The target is an HPt domain-containing protein from Gammaproteobacteria, or possibly one domain of it: MEAINIQFSVLQERYRNTMPEKRVVLEHAWELMCSDLKNPAGLKELFPLVHRLAGSASSYGFEHLGDAALRVHDILDRHRVRGGQLEPADVAALVHELKPQMEQLIQALALETDR

The starting binder is a nanobody of 119 residues: QVQLVESGGGLVQAGGSLRLSCAASGIISSFSVMGWYRQAPGKERELVAGIGRSGTPLYYADSVKGRFTISRDNAKNTVYLQMNSLKPEDTAVYYCAALLAGEDFSHYWGQGTQVTVSS

A model of the two together, with the target as the first chain:
Amino acid sequence: MEAINIQFSVLQERYRNTMPEKRVVLEHAWELMCSDLKNPAGLKELFPLVHRLAGSASSYGFEHLGDAALRVHDILDRHRVRGGQLEPADVAALVHELKPQMEQLIQALALETDR
Amino acid sequence: QVQLVESGGGLVQAGGSLRLSCAASGIISSFSVMGWYRQAPGKERELVAGIGRSGTPLYYADSVKGRFTISRDNAKNTVYLQMNSLKPEDTAVYYCAALLAGEDFSHYWGQGTQVTVSS
Repeated sequence: MEAINIQFSVLQERYRNTMPEKRVVLEHAWELMCSDLKNPAGLKELFPLVHRLAGSASSYGFEHLGDAALRVHDILDRHRVRGGQLEPADVAALVHELKPQMEQLIQALALETDR
Repeated sequence: QVQLVESGGGLVQAGGSLRLSCAASGIISSFSVMGWYRQAPGKERELVAGIGRSGTPLYYADSVKGRFTISRDNAKNTVYLQMNSLKPEDTAVYYCAALLAGEDFSHYWGQGTQVTVSS
């Protein structure tokens, strides 16, 4: 019991220590999406990070972060980001819908890095 | 292939200043977030500051806010860390890095430059 709890705490702390990097890359990808609708680099960086957060954060005990990532992920799924290329007008619609959830996700990451 | 070369480290008294430079080459420096990490003896490497392609600072560790400034000169493909009001706790090897959102957050690292702050 005690050894298992110590091992989880170590894994949780290692996961938390990756959050500054995730925050920096996420904010940069989001800035690119918002400022350059024709540049696929922003979306290409954003989706894998959101996918990983949505799939892992709750498992390490970061449920608020995980929920925020899932909300972004669900929007990306509805726009079929995984399966294809988007026209600039479709990217603009995606950015508009994403904005409130992206702000919440970035804030959730910031809370974990600013503690 | 990415090459990162740090410079500007050295020995300085508490309260002093240093400016670190990182010359970047290769395709990745044009599109990546750049950052400065540090590793003190007995501690894990930590991200100190990060900057986006546009030159917008995106992150400062709480321990350096107000004292350190990250900046970027894209024409020279160089990233800087201005370190003011240095404290003995800032003693570490400082690494320049290119940060990517790959499968496990791939990093490209420089060799590091030693900063030593004496009391």

The site is mostly helical. One stretch of the target presents nonpolar Pro20, Val24 and Val25 among Glu21, Lys22 and His28, and another contributes Glu45, Leu49 and Arg52. The nanobody meets this surface with its three CDR loops and some framework residues. Numbering runs sequentially along each chain and follows no antibody scheme.

Every structure and every verdict on binding here comes from computation, with nothing measured. Each round makes a mutation in the parent, the best binder design so far.

## Round 1: Gly102Leu

What happens when Gly102Leu adds a side chain to CDR3? Predicted affinity decreases, so the parent keeps glycine. Gly102 hydrogen-bonds through its backbone to the target's Arg52, whereas the mutant cannot be placed reliably on the target. The loop may need glycine's small size or backbone freedom.

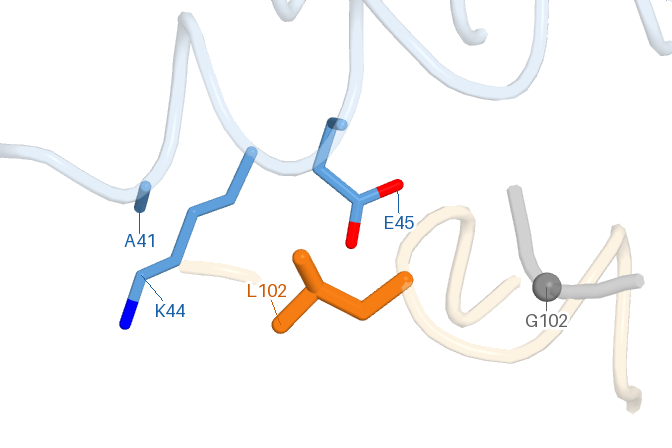
Gly102Leu laid onto the parent's pose, with the old residue gray, the new side chain orange, and target residues Ala41, Lys44 and Glu45 blue. In every panel, a dashed line is a polar contact in that particular model; some don't hold up in repeat predictions, and the text doesn't count them.

## Round 2: Leu58Val

How does shortening a CDR2 side chain with Leu58Val fare? It underperforms in silico and is dropped. Leu58 rests against the target's Val24 and His28. The mutant yields no trustworthy arrangement of the complex, so it is only an inference that valine is too short to cover this patch.

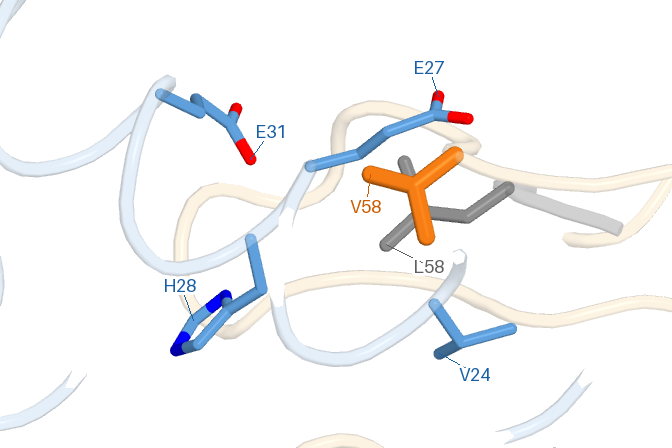
Leu58Val beside target residues Val24, Glu27, His28 and Glu31.

## Round 3: Arg53Pro

What does Arg53Pro do in the same loop? It is predicted to destabilize the complex, and arginine stays. Arg53 lies against the target's His28 and hydrogen-bonds to it through the backbone. The mutant's placement is uncertain, but proline restricts the backbone and lacks an amide hydrogen, either of which could disturb the loop.

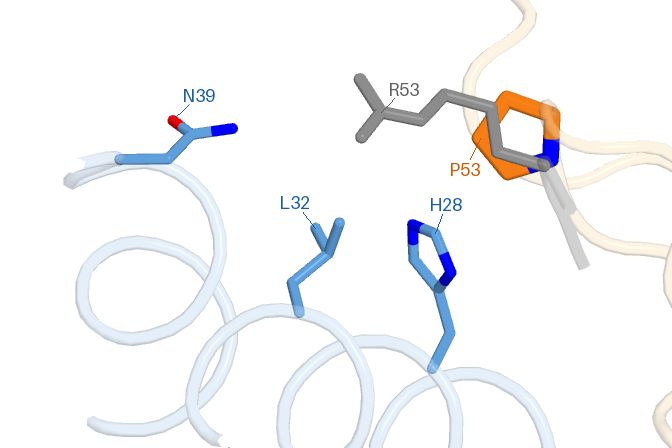
Arg53Pro with target residues His28, Leu32 and Asn39.

## Round 4: His107Lys

Does a positive charge in CDR3, from His107Lys, make a difference? Predicted affinity is about the same, and the parent stands. Histidine's hydrogen bond to the target's Glu21 becomes a salt bridge. CDR2 gains contacts with target Glu27 and Glu31, while the binder's Leu99 loses touch with Glu21. Either polar partner appears to serve this glutamate.

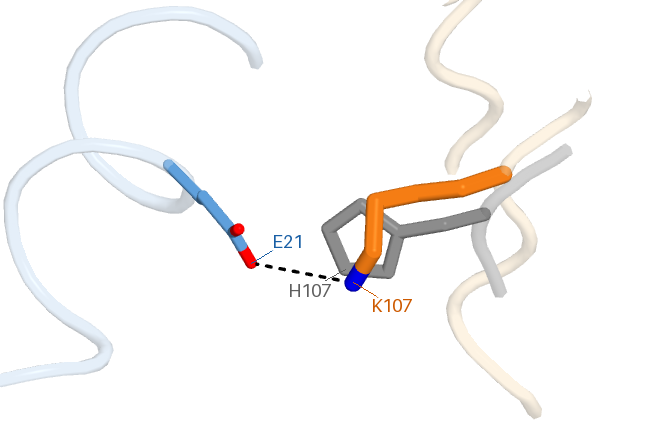
His107Lys next to the target's Glu21.

## Round 5: Phe105Ile

What comes of trading an aromatic ring for a branched chain with Phe105Ile in CDR3? Predicted affinity increases greatly, and the mutant becomes the parent. Phe105 touches the target's Glu21, Lys22, Val25 and Leu49. Isoleucine keeps all but Leu49, and the binder's Ser54 gains a hydrogen bond to target Glu31. A compact side chain may fit better against Val25 and the carbon stems of its charged neighbors, though the contacts alone hardly explain so large a gain.

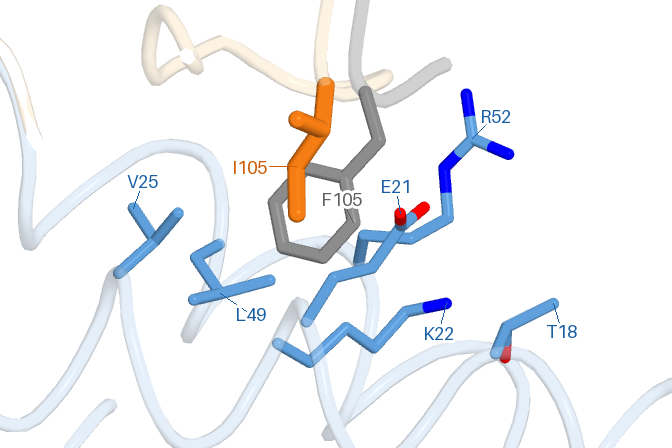
Phe105Ile among target residues including Glu21, Lys22, Val25 and Leu49.

## Round 6: Thr56Arg

How does the complex respond to Thr56Arg in CDR2? The mutation is computed to be favorable and is carried forward. Threonine only grazes the target's Glu31, whereas arginine forms salt bridges with Glu27 and Glu31. These glutamates sit a helical turn apart, and a long, positive side chain plausibly suits the acidic patch they make. The binder's Glu103 also settles against target Arg52.

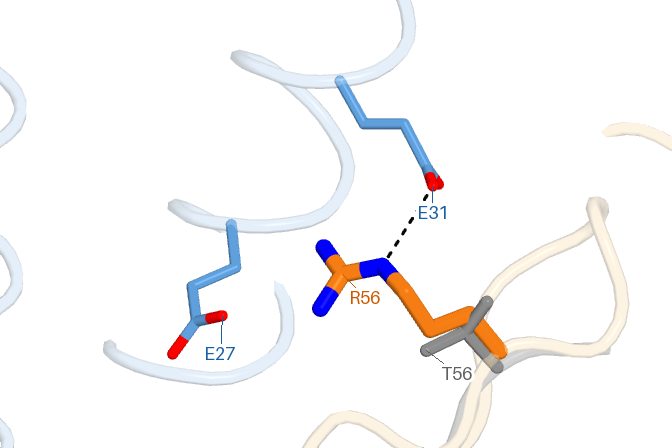
Thr56Arg with the target's Glu27 and Glu31.

## Round 7: Gly52Asp

And if Gly52Asp puts an acid into the binder's CDR2? Predicted affinity decreases sharply, so glycine remains. Both residues make only glancing contact with the target's His28. Elsewhere, the binder's Ser54 loses its hydrogen bond to target Glu31, and its Tyr37 and Tyr59 lose packing against target Glu21 and Arg23, respectively. Aspartate may crowd the loop or sit poorly near an acidic surface.

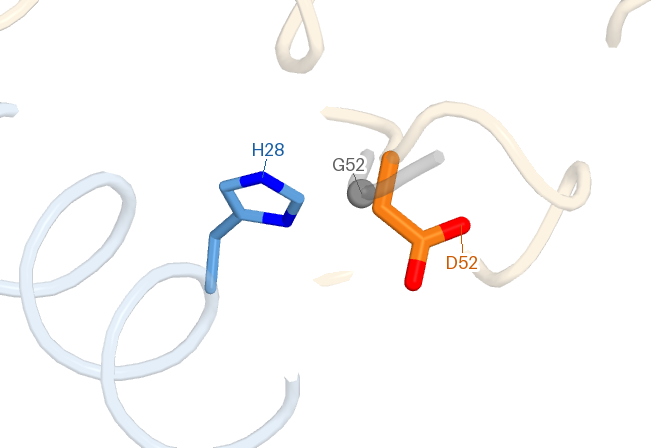
The binder's Gly52Asp near the target's His28.

## Round 8: Asp104Tyr

What is the effect of Asp104Tyr, which removes a charge from CDR3? It is computed to be roughly neutral and is not kept. Aspartate forms a salt bridge with the target's Arg52, while tyrosine hydrogen-bonds to that arginine and leans against it. The binder's Glu103 loses contact with target Pro48 and Arg52, so gains and losses may cancel.

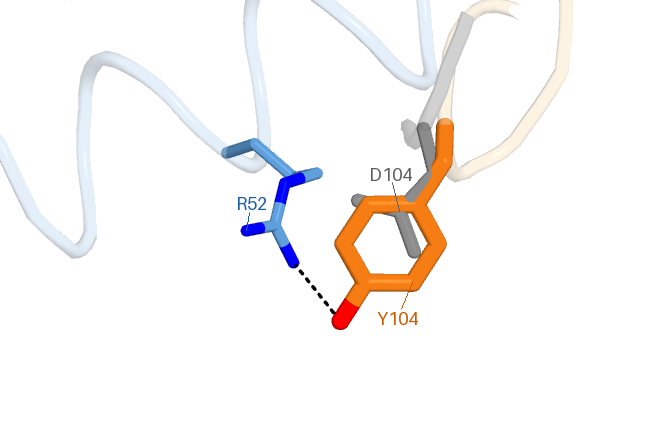
Asp104Tyr beside the target's Arg52.

## Round 9: Ile105Leu

Does moving a side chain's branch point with Ile105Leu matter? The mutant underperforms badly in silico, and isoleucine stays. Ile105 meets the target's Glu21, Lys22 and Val25, but leucine holds only Val25. The binder also loses packing against target Arg23, Pro48 and Asp114. Since the two residues are isomers, shape is the likely cause: isoleucine branches at the beta carbon, next to the backbone, and leucine one carbon farther out.

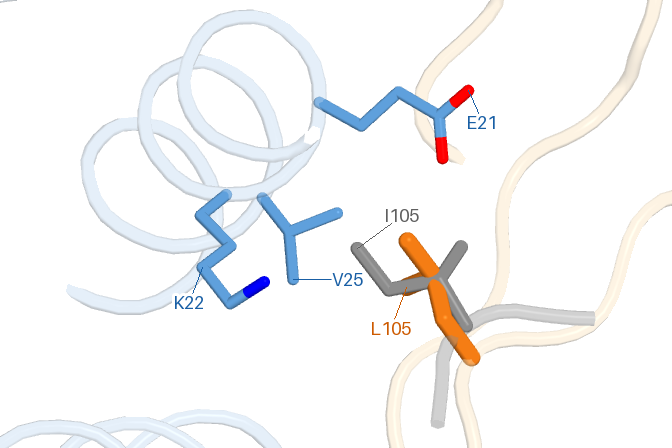
Ile105Leu with target residues Glu21, Lys22 and Val25.

## Round 10: Val33Pro

Where does Val33Pro in CDR1 lead? It is predicted to stabilize the complex and joins the parent. Valine touches the target's Val24 and His28, and proline only His28. However, the binder's Leu99 now reaches Val24 and its Leu58 reaches target Glu27, although its Tyr37 loses packing against target Glu21. Proline may steady the loop while letting its neighbors close in on the helix.

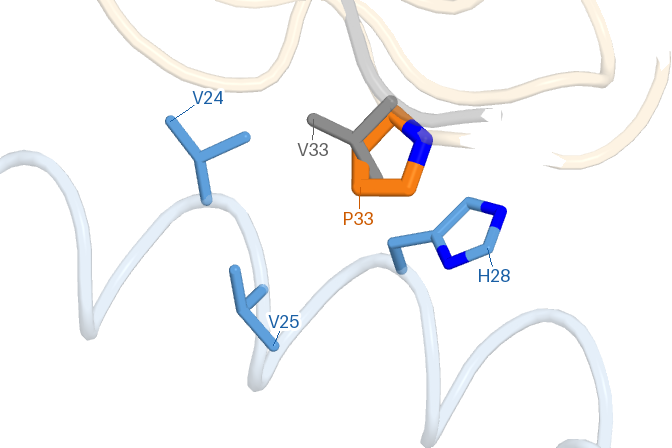
Val33Pro facing target residues Val24, Val25 and His28.

## Round 11: Leu99Gly

What follows when Leu99Gly removes a CDR3 side chain? The change is computed to be strongly unfavorable and is discarded. Leucine covers the target's Glu21, Val24 and Val25, while glycine makes no lasting contact. The salt bridge from binder Asp104 to target Arg52 also disappears, along with other CDR3 packing. Leu99 therefore seems both to bury nonpolar surface and to brace its loop.

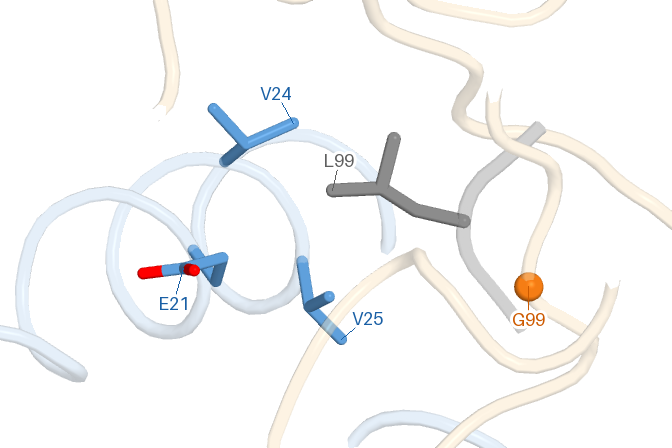
Leu99Gly with target residues Glu21, Val24 and Val25.

## Round 12: Gly50Tyr

How does CDR2 take the aromatic ring of Gly50Tyr? Predicted affinity decreases steeply, and the parent is unchanged. Glycine scarcely reaches the target's Val24, and tyrosine does lie against it. Yet the binder's Phe31 and Leu58 lose their contacts with target His28, and its Leu47 leaves target Glu21. The ring may win its own contact by displacing its neighbors.

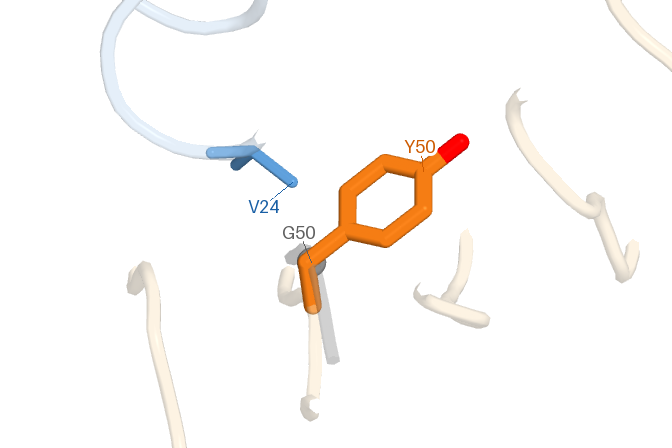
Gly50Tyr near the target's Val24.

## Round 13: Ile105Val

What does trimming one carbon with Ile105Val do? The mutant performs about as well as the parent in silico, so isoleucine is retained. Valine preserves the contacts with the target's Glu21, Lys22 and Val25. It shares isoleucine's beta branching, which leucine and phenylalanine lack, suggesting that bulk near the backbone matters more here than length.

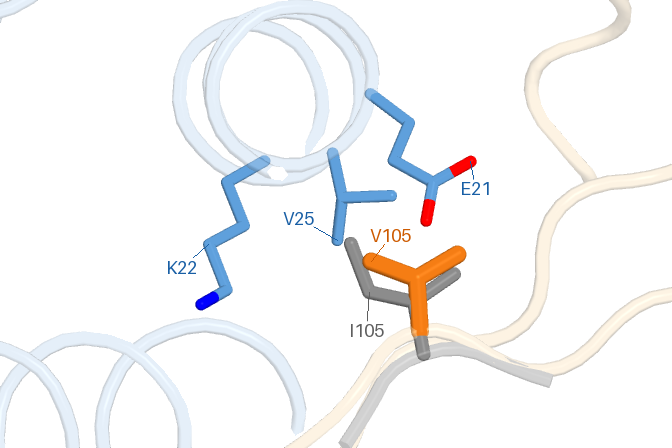
Ile105Val against target residues Glu21, Lys22 and Val25.

## Round 14: Pro33Asn

How does a polar amide, from Pro33Asn, fare in CDR1? It is predicted to destabilize the complex severely, and proline stays. Asparagine keeps the contact with the target's His28, adds a hydrogen bond to it and touches Val24. Meanwhile, the binder's Phe31 loses its backbone hydrogen bond to His28. The new bond may not repay the cost of burying an amide and shifting the loop.

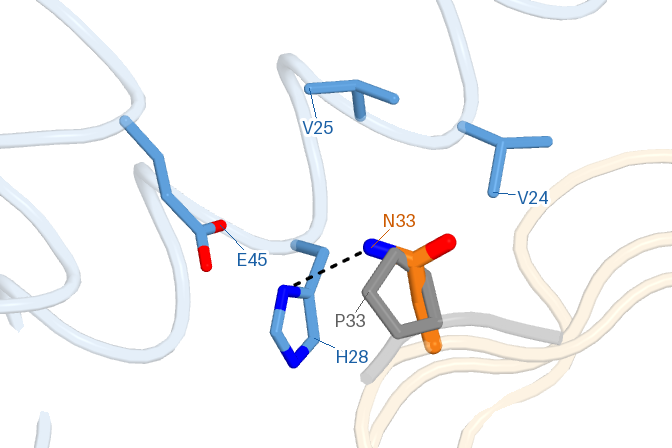
Pro33Asn with target residues Val24, Val25, His28 and Glu45.

## Round 15: Pro33Gln

What about the longer amide of Pro33Gln? It underperforms by a wide margin in silico and is set aside. Glutamine likewise touches the target's Val24 and His28 and hydrogen-bonds to the histidine. The binder's Phe31 again loses its backbone bond, and new backbone bonds from its Arg53 and Glu103 evidently do not compensate. Extra reach does not seem to help a polar group here.

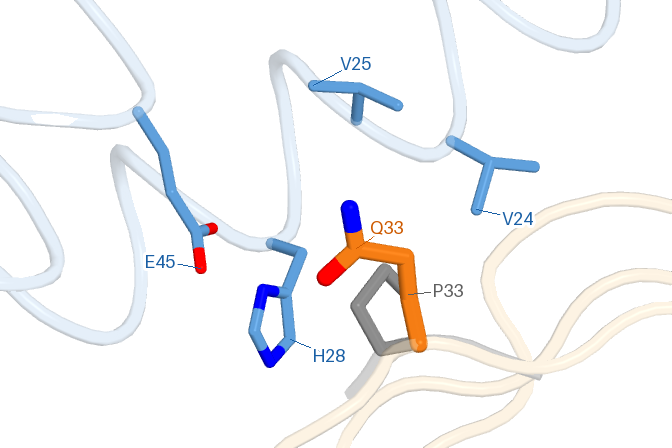
Pro33Gln beside target residues Val24, Val25, His28 and Glu45.

## Round 16: Pro33Asp

What does a negative charge do at this position, with Pro33Asp? It is computed to be highly unfavorable, so the parent keeps proline. No dependable model of the complex emerges to compare with proline's contact on the target's His28. Burying a charge near target Val24 would probably be costly, in keeping with valine and proline faring better than the amides.

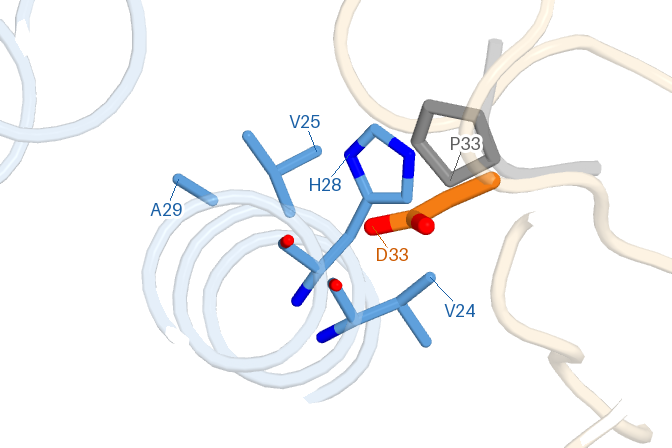
Pro33Asp laid onto the parent's pose, with target residues Val24, Val25, His28 and Ala29.

## Round 17: Glu103Pro

How does CDR3 respond to Glu103Pro? Predicted affinity hardly moves, and glutamate remains. Glu103 lies against the target's Pro48 and Arg52, while proline keeps only Pro48. The binder's Arg53 also leaves target Leu32. Neither the charge at position 103 nor its contact with Arg52 appears essential.

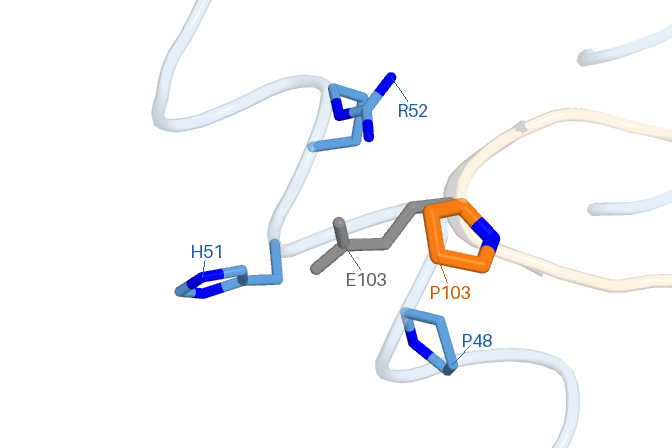
Glu103Pro with target residues Pro48, His51 and Arg52.

## Round 18: Leu58Ile

Does the isomer swap Leu58Ile matter in CDR2? The computed effect is negligible, and leucine stays. Isoleucine maintains the contacts with the target's Val24, Glu27 and His28 and adds Arg23, while the binder's Tyr59 loses Val24. Given valine's poorer showing in an earlier parent, size seems to count for more than branching at this position.

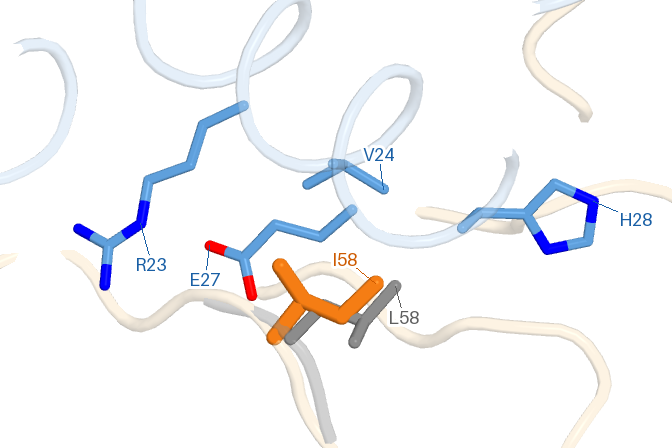
Leu58Ile along target residues Arg23, Val24, Glu27 and His28.

## Round 19: Arg53Leu

What happens when Arg53Leu makes a charged CDR2 position nonpolar? The mutant roughly matches the parent in silico and is not adopted. Both side chains rest on the target's Leu32, and the binder's Pro33 gains contact with target Val25. Arginine probably contributes through its carbon stem, which leucine can mimic without the backbone constraint of proline.

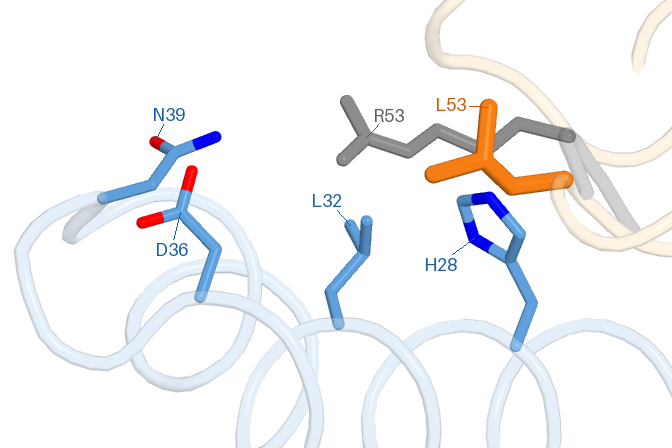
Arg53Leu with target residues His28, Leu32, Asp36 and Asn39.

## The resulting design

The best design combines Val33Pro, Thr56Arg and Phe105Ile: QVQLVESGGGLVQAGGSLRLSCAASGIISSFSPMGWYRQAPGKERELVAGIGRSGRPLYYADSVKGRFTISRDNAKNTVYLQMNSLKPEDTAVYYCAALLAGEDISHYWGQGTQVTVSS

It far outperforms the starting nanobody in silico, and its interface is predicted with confidence.

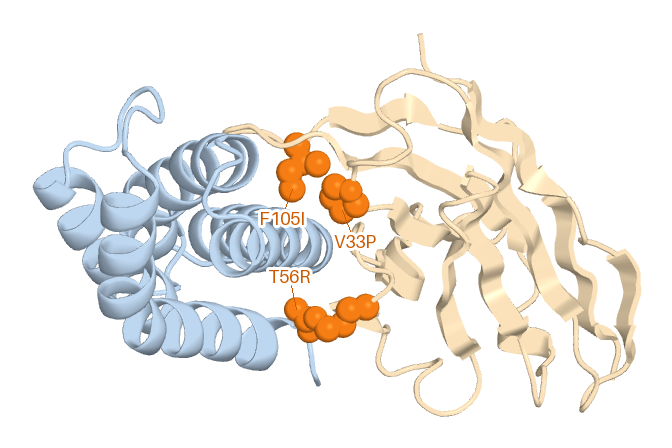
The whole final complex, with the target pale blue, the binder pale orange, and the side chains of Pro33, Arg56 and Ile105 as orange spheres.

## What the target wants

The predictions favor closely fitted nonpolar side chains around the target's Val24, Val25 and His28. On the binder, that means beta-branched isoleucine or valine at 105, leucine at 99, leucine or isoleucine at 58, and proline at 33.

Around this core, they favor complementary polar groups, most clearly the binder's Arg56 facing target Glu27 and Glu31. Histidine or lysine at binder position 107 serves target Glu21, and aspartate or tyrosine at 104 serves target Arg52. Position 103 tolerates proline, and 53 tolerates leucine. The binder's Phe31, Tyr37, Leu47, Ser54, Tyr59 and Lys65 also contact the target in the model, but their preferences are untested.

The predictions argue against polar residues at binder position 33, leucine or phenylalanine at 105, glycine at 99, valine at 58 and proline at 53. They also favor keeping the binder's glycines at 50, 52 and 102, although only one replacement is tried at each. On this surface, an added contact or hydrogen bond is a poor guide to predicted affinity when neighboring residues lose their own.